Client: One lysine of the CRISPR-associated endoribonuclease Cas2 reaches from a helix into the seam between the heavy and light chains of this antibody Fv.

The target sequence is: MLVLVVYDINTKFKHGEKRLLKIGQKCHSYGRRVQNSTYECIVDQSEYLKLKKAILDIIEMEVDSVRFYNLGKNYRTKIEVYGLDNGIDVDDNLIF

The starting design is: VH: QITLKESGPTLVKPTQTLTLTCTVSGFSLTRYVVHWIRQPPGKALEWLGVIFPDGSALYNAAFMSRLTITKDNSKNQVVLTMNNMDPVDTATYYCARLLNDASYLAYWGQGTLVTVSS VL: DIQMTQSPSSLSASVGDRVTITCKASQDIIDDLAWYQQKPGKAPKLLIYDASSRHTGVPDRFSGSGYGTDFTFTISSLQPEDIATYFCQQGDDAMYTFGQGTKLEIK

The two are predicted to dock like this:
């Protein structure tokens, strides 16, 4: 199934830049970044729960937000993409 | 003030099912996860599992065949159920909650010793 | 599973001594490591998180360091109230795992 993970980390609150880095690293283990702070993760139920635990282990509940959108197994019909697709993550000529 | 308290039987016979209740206060089970951890006498802590705000649970693979974690948000209760208890399951059982900004258990219940013997 | 190996298993020291405990992870956990103090009959108490950050209210004689697989916990000047078992915990992935503990006693 595809799970869309969308997060907004308050980087001005204690250790916020570290939390942002850690969340991106955990999401990258299960999927790819498609926008800033947005990952498409292809997971089964066990992997989804592990990912959810990893993210909830990092966030500051009072100042950060995370949304998990479960698009299911037939997710291709629920996603429309216009303009640059995966630009940063698939740009062959840019490392940074 | 954030508190967690374990309650349930202190003696269970082999093969019986253990049921423990964690009663929480000072935070909402609709927003925070709760973990279960146990400590056999004189041994290391063992993480058992976690229940999420949506009611789903993730278990340690070593226990997942006989472990169930459920909750009742309105009663502020998390329930651990472990089937087919064995004397090696004798331990102090804790429920715990994370520190807000780390994967580290800052808020612990006092623990309850469960003895499994004939 | 990430295994945590702690050394030593027990330690005897005098008040005022510098105490050092080590923890080794079976794989790279970056800095996702915590140190706990546990007194007999009590729940664990969080001292250090993210390898080196002191939890609120923890005295500054307690410190931690390390990155990757090798981690160190230090008490700079042992106090009588520091008698306890100390253990590490990794939080890098799916399942938390804990060191076996170091029992600290006063000579």
């Amino acid at each position: 199934m595809l799970v869309l993970v969308v997060y907004d980390i308050n980087t001005k609150f204690k250790h916020g830049e570290k939390r942002l880095l850690k969340i991106g690293q955990k999401c990258h283990s299960y999927g790819r970044r498609v926008q800033n702070s947005t990952y498409e993760c292809i997971v089964d139920q066990s992997e989804y729960l592990k990912l959810k635990k990893a993210i909830l282990d990092i966030i500051e509940m009072e100042v950060d937000s995370v949304r998990f959108y479960n698009l299911g197994k037939n997710y291709r019909t629920k996603i429309e993409v216009y303009g640059l697709d995966n630009g940063i993550d698939v740009d062959d000529n840019l490392i940074f | 003030q954030i508190t967690l308290k374990e309650s349930g039987p202190t003696l269970v016979k082999p093969t019986q099912t253990l049921t423990l209740t964690c009663t929480v206060s000072g935070f909402s089970l609709t927003r925070y996860v709760v973990h279960w951890i146990r400590q056999p006498p004189g041994k290391a802590l063992e993480w058992l599992g976690v229940i999420f705000p949506d009611g789903s649970a993730l278990y340690n693979a070593a226990f997942m065949s006989r472990l169930t974690i459920t909750k009742d948000n309105s009663k502020n209760q998390v329930v651990l159920t472990m089937n087919n208890m064995d004397p090696v399951d004798t331990a102090t059982y804790y429920c715990a909650r994370l520190l807000n900004d780390a994967s580290y258990l800052a808020y612990w219940g006092q623990g309850t010793l469960v003895t499994v013997s004939s | 599973d990430i295994q945590m190996t702690q050394s030593p298993s027990s330690l005897s020291a005098s008040v005022g001594d510098r105490v050092t405990i080590t923890c080794k992870a079976s794989q790279d956990i970056i800095d996702d490591l915590a140190w706990y103090q546990q007194k007999p009959g009590k729940a664990p108490k969080l001292l250090i998180y993210d390898a080196s950050s002191r939890h609120t209210g923890v005295p500054d004689r307690f410190s931690g360091s390390g990155y990757g697989t090798d981690f160190t916990f230090t008490i700079s000047s042992l106090q009588p109230e520091d008698i306890a078992t100390y253990f590490c915990q990794q939080g890098d992935d799916a399942m938390y795992t804990f060191g076996q503990g170091t029992k600290l006693e006063i000579k």

Consultant: That is K53. Numbering runs sequentially along each chain; binder residues are marked heavy or light, and the rest are the target's. Each candidate is built on and compared with the parent, the best design so far. All structures and outcomes here are computed predictions, plausible but unverified by measurement.

Client: What happens with heavy N100I and light D31S?

Consultant: The candidate is predicted to bind far worse. In the parent, heavy N100 in CDR-H3 hydrogen-bonds to E60, and light D31 in CDR-L1 forms salt bridges with K18 and K22. Isoleucine lacks the amide and serine the charge, so either loss could matter, but the new arrangement is uncertain.

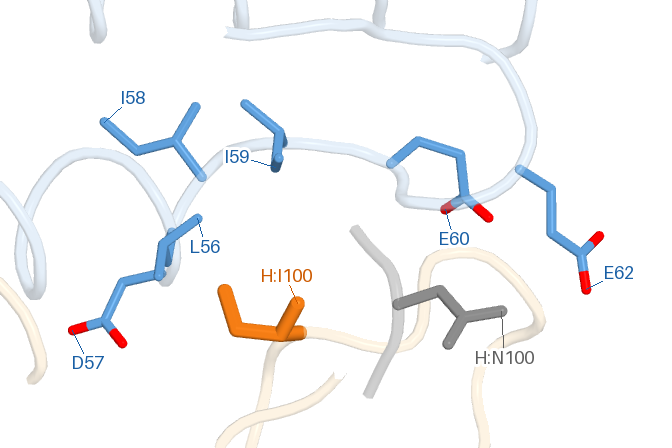
Heavy N100I is overlaid on the parent's pose near E60 and E62, with the old side chain gray, the new one orange and target residues blue. These views use one predicted model apiece and draw its polar contacts as dashes; some don't hold up in repeat predictions, and the text doesn't count them.

Client: And light A94G, in CDR-L3?

Consultant: Predicted affinity is essentially unchanged. Glycine gives up the contact with K50 but keeps the backbone hydrogen bond to K53, suggesting that the methyl group adds little. The parent stays.

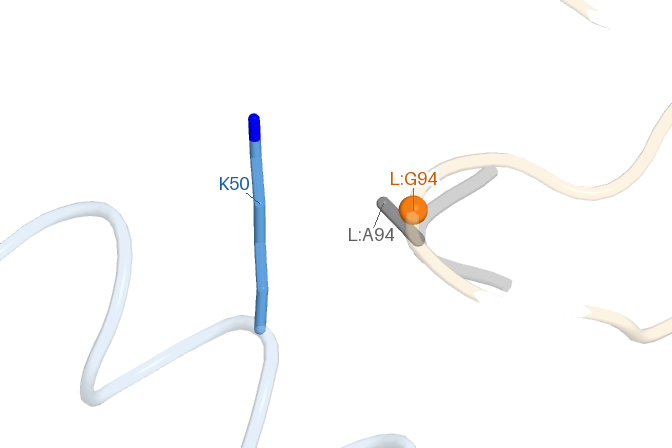
Light A94G is shown beside K50.

Client: What about heavy S56F with light Y49V?

Consultant: That comes out far behind in the prediction. Heavy S56 in CDR-H2 hydrogen-bonds to K52, which a phenyl ring cannot do, while framework light Y49 only grazes H15. The candidate cannot be placed reliably, so the cause remains open.

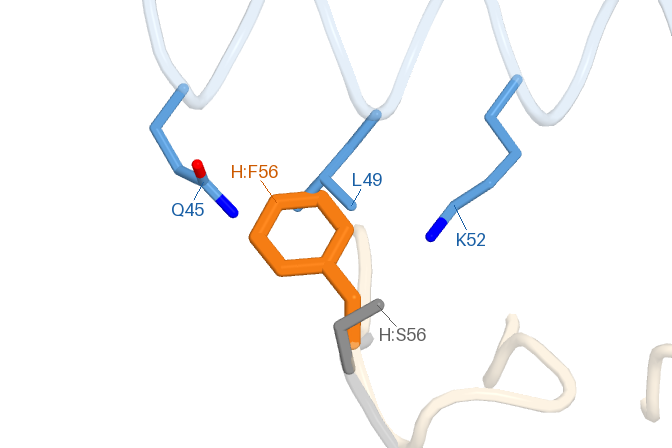
Heavy S56F is overlaid on the parent's pose near Q45, L49 and K52.

Client: How do heavy F52V and heavy D101H fare?

Consultant: Predicted affinity decreases. Heavy F52 in CDR-H2 lies against L49, K52, K53 and L56, and heavy D101 in CDR-H3 sits near the like-charged E60. Losing the broad ring may outweigh any relief of repulsion, though there is no dependable structure to check.

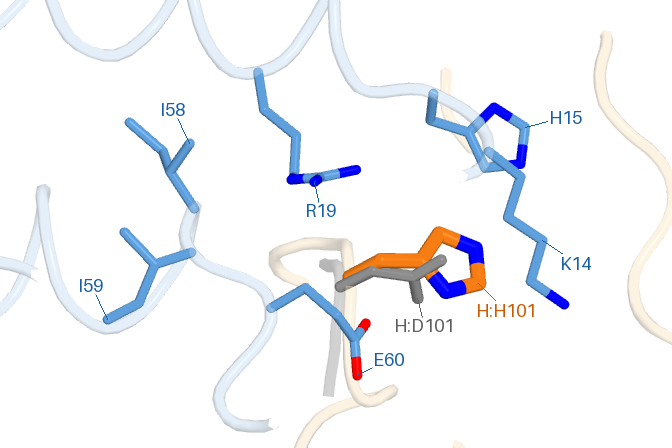
Heavy D101H is shown with H15, R19 and E60.

Client: Suppose we combine heavy S103N and light Y96R?

Consultant: The pair is predicted to bind much worse. Heavy S103 in CDR-H3 shares a backbone hydrogen bond with D57; light Y96 in CDR-L3 rests against K53 and D57 and hydrogen-bonds to the latter. The new contacts are unclear, but arginine could bring an unwelcome positive charge beside K53.

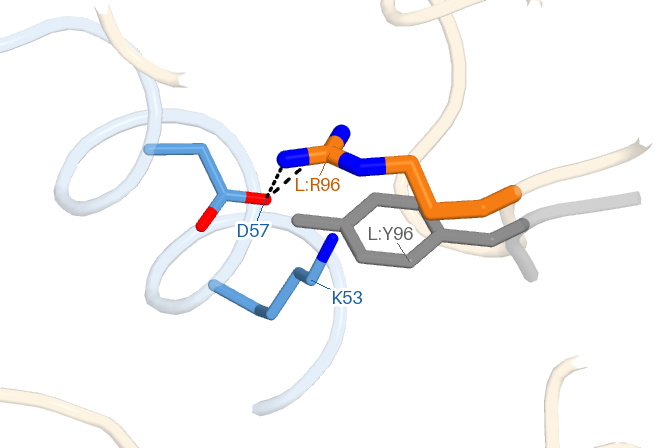
Light Y96R is shown with K53 and D57.

Client: And heavy L98H with light Y96W?

Consultant: This comes out ahead in the prediction and becomes the parent. Light W96 keeps the tyrosine's contacts, including the hydrogen bond, and its larger ring may cover the hydrocarbon stem of K53 better. In CDR-H3, heavy L98 leaned on D57, whereas the histidine just brushes M61. Heavy N100 also gains hydrogen bonds to E62 and the M61 backbone. Neither replacement can take sole credit.

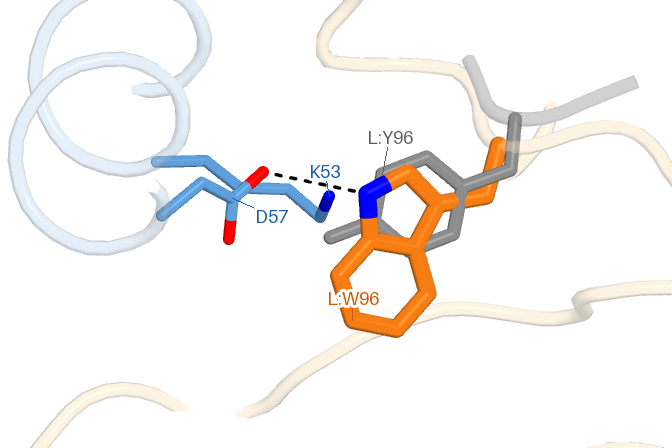
Light Y96W is shown with K53 and D57.

Client: What does heavy D101G do alone?

Consultant: Predicted affinity increases, so it carries forward. The aspartate pressed against the negatively charged E60; glycine instead makes a backbone hydrogen bond with I59, although heavy N100 loses its bond to E62. In this parent, dropping the side chain seems to let the loop settle more comfortably.

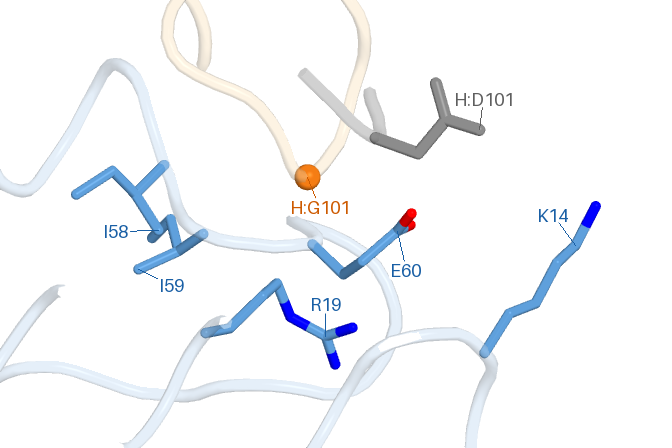
Heavy D101G is shown with R19, I59 and E60.

Client: What about heavy L99D, in the same loop?

Consultant: It is level in the prediction and is not kept. Neither leucine nor aspartate engages the target consistently, and a new hydrogen bond from light Y49 to K14 brings no evident benefit.

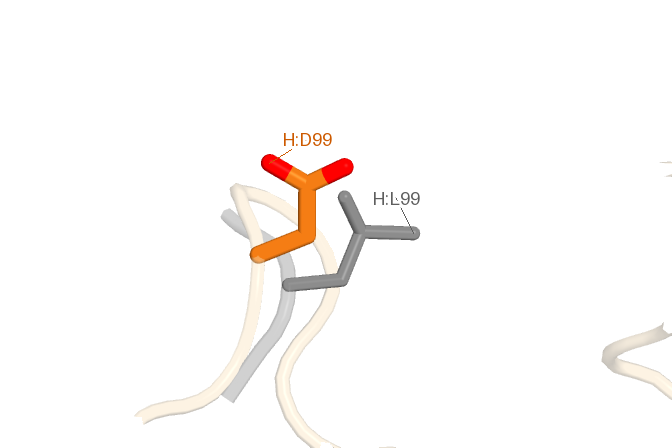
Heavy L99D is shown with the parent overlaid on the new pose and no target residue near enough to draw.

Client: How about heavy H98V and heavy S103G?

Consultant: They are predicted to bind better, and both enter the parent. Valine takes over the contact that heavy H98 by now makes with D57. Heavy G103 keeps the backbone bond to D57 without the serine's packing. Smaller residues may fit better there, but the contacts do not explain the gain, especially as salt bridges from light D31 to K22 and light D92 to K26 disappear.

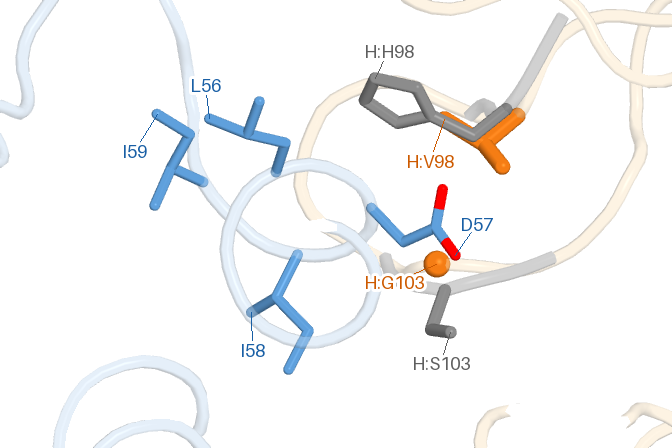
Heavy S103G and heavy H98V are shown with L56, D57, I58 and I59.

Client: What if heavy G101D restores the aspartate, alongside light D92W?

Consultant: Predicted affinity increases, making this the parent. Where glycine only skimmed the target, heavy D101 now forms a salt bridge with R19, hydrogen-bonds to H15 and, through its backbone, to E60, and touches K14. Light W92 in CDR-L3 keeps the backbone bond to K26 and adds packing against Q25. Heavy N100 gains bonds to the L56 and I59 backbones, while heavy G103 loses its bond to D57 and heavy R31 its salt bridge with E62. The aspartate's value apparently depends on its surroundings, though the tryptophan could account for the gain.

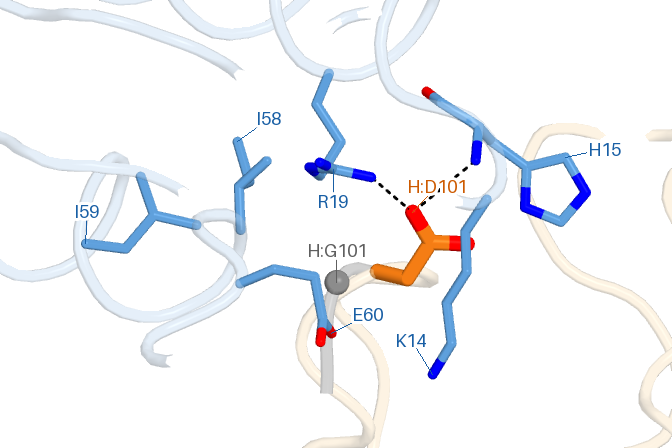
Heavy G101D is shown with K14, H15, R19 and E60.

Client: And heavy F52T with light D50E?

Consultant: The prediction puts it behind. In CDR-L2, light E50 keeps the salt bridge with K22 and adds one with K18. However, heavy T52 hardly reaches K52, where the ring covered L49, K52 and K53, and heavy W47 loses contact with K53. Lost packing is the likelier cause.

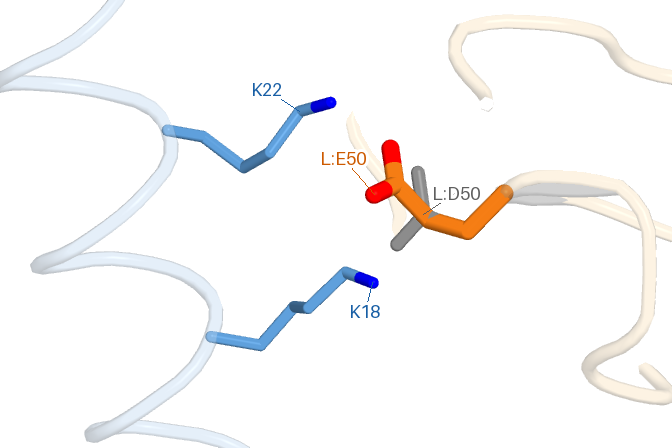
Light D50E is shown with K18 and K22.

Client: What comes of heavy D101K and light D50W?

Consultant: The candidate is predicted to bind worse. Heavy K101 merely rests on H15, without the aspartate's hydrogen bonds or its pairing with R19. Light W50 spreads across H15, K18 and K22 but forfeits the K22 salt bridge. Removing acids from this basic patch probably costs more than new contacts elsewhere repay.

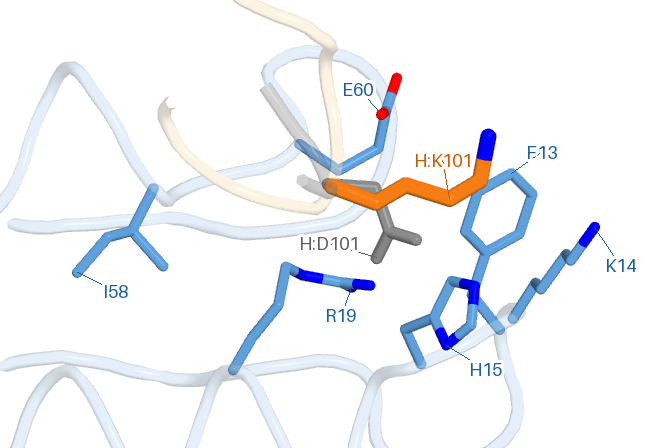
Heavy D101K is shown with H15, R19 and E60.

Client: How do heavy D101S and light A94S compare?

Consultant: Predicted affinity holds about steady, and the parent stays. Heavy S101 retains only the backbone bond to E60, while light S94 adds a hydrogen bond to the K50 backbone and heavy R31 regains E62. Either these compensate, or the aspartate's network is worth less than it looks.

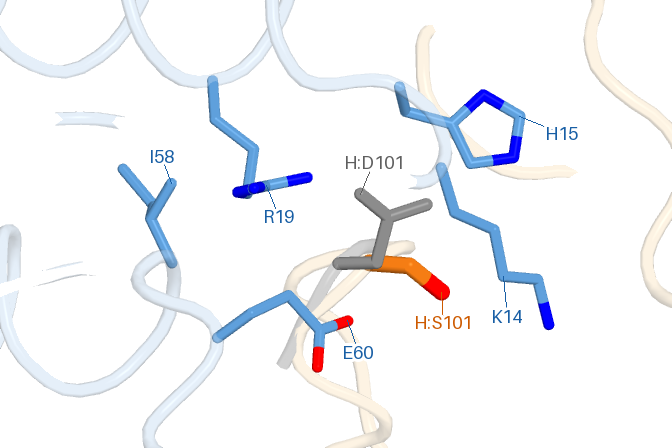
Heavy D101S is shown with H15, R19 and E60.

Client: What about light D32Y with light W92T?

Consultant: Predicted affinity decreases sharply. Light D32 in CDR-L1 pairs with both K22 and K26, and light W92 lies against Q25. No trustworthy structure emerges, but a bulky, neutral tyrosine plausibly suits those lysines poorly, and losing the tryptophan may add to the cost.

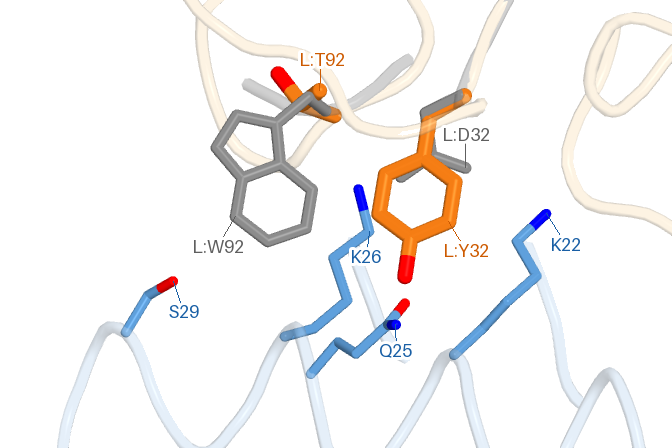
Light D32Y and light W92T are overlaid on the parent's pose near K22, Q25, K26 and S29.

Client: And heavy V98K with heavy D101Y?

Consultant: It comes out behind in the prediction. Heavy K98 still meets D57 and adds a bond to the I59 backbone, but heavy Y101 keeps only packing against K14 and H15. Hydrogen bonds from heavy H35 to D57 and from heavy N100 to L56 and I59 also vanish. Despite some gains elsewhere, the larger side chains may unsettle the loop.

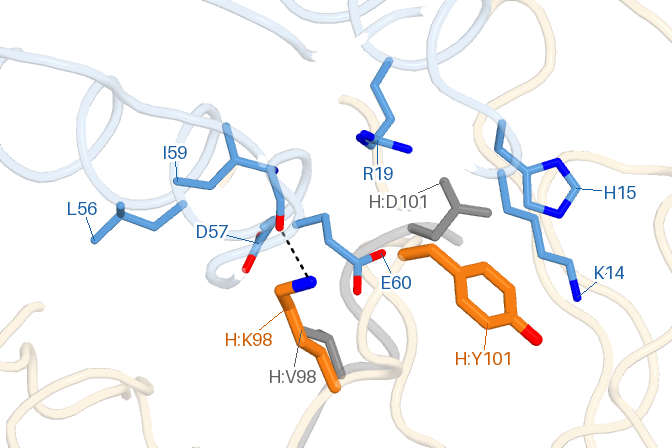
Heavy D101Y and heavy V98K are shown with K14, H15, R19, D57 and I59.

Client: Which design is best overall?

Consultant: The current parent, which is predicted to bind far better than the start and has a confidently modelled interface. It carries heavy L98V, heavy S103G, light D92W and light Y96W, with heavy D101 restored.

Its sequence is: VH: QITLKESGPTLVKPTQTLTLTCTVSGFSLTRYVVHWIRQPPGKALEWLGVIFPDGSALYNAAFMSRLTITKDNSKNQVVLTMNNMDPVDTATYYCARVLNDAGYLAYWGQGTLVTVSS VL: DIQMTQSPSSLSASVGDRVTITCKASQDIIDDLAWYQQKPGKAPKLLIYDASSRHTGVPDRFSGSGYGTDFTFTISSLQPEDIATYFCQQGWDAMWTFGQGTKLEIK

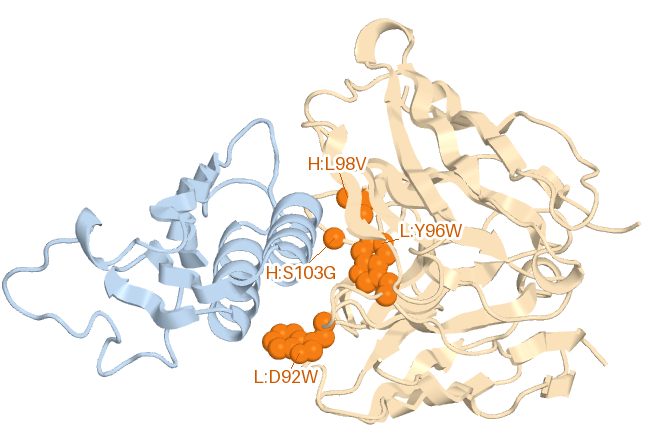
The final complex shows the target in pale blue, the binder in pale orange and side chains that differ from the start as orange spheres.

Client: So what does this target want from a binder?

Consultant: The predictions favor aromatic and hydrophobic side chains around K53: heavy W47, heavy V50, heavy F52, heavy L58 and light W96. They favor acids facing K18, K22 and K26, supplied by light D31, light D32 and light D50, with light W92 against Q25. Near D57 they lean toward compact residues at heavy 98 and heavy 103, with heavy N100 bonding to the target's backbone. Heavy 101 accepts glycine, serine or aspartate depending on context, while heavy 99 and light 94 tolerate the replacements tried.

They discourage shrinking heavy F52, stripping those light-chain acids, arginine at light 96, and bulk at heavy 56 or heavy 101. Those warnings rest on paired replacements, so each is an inference.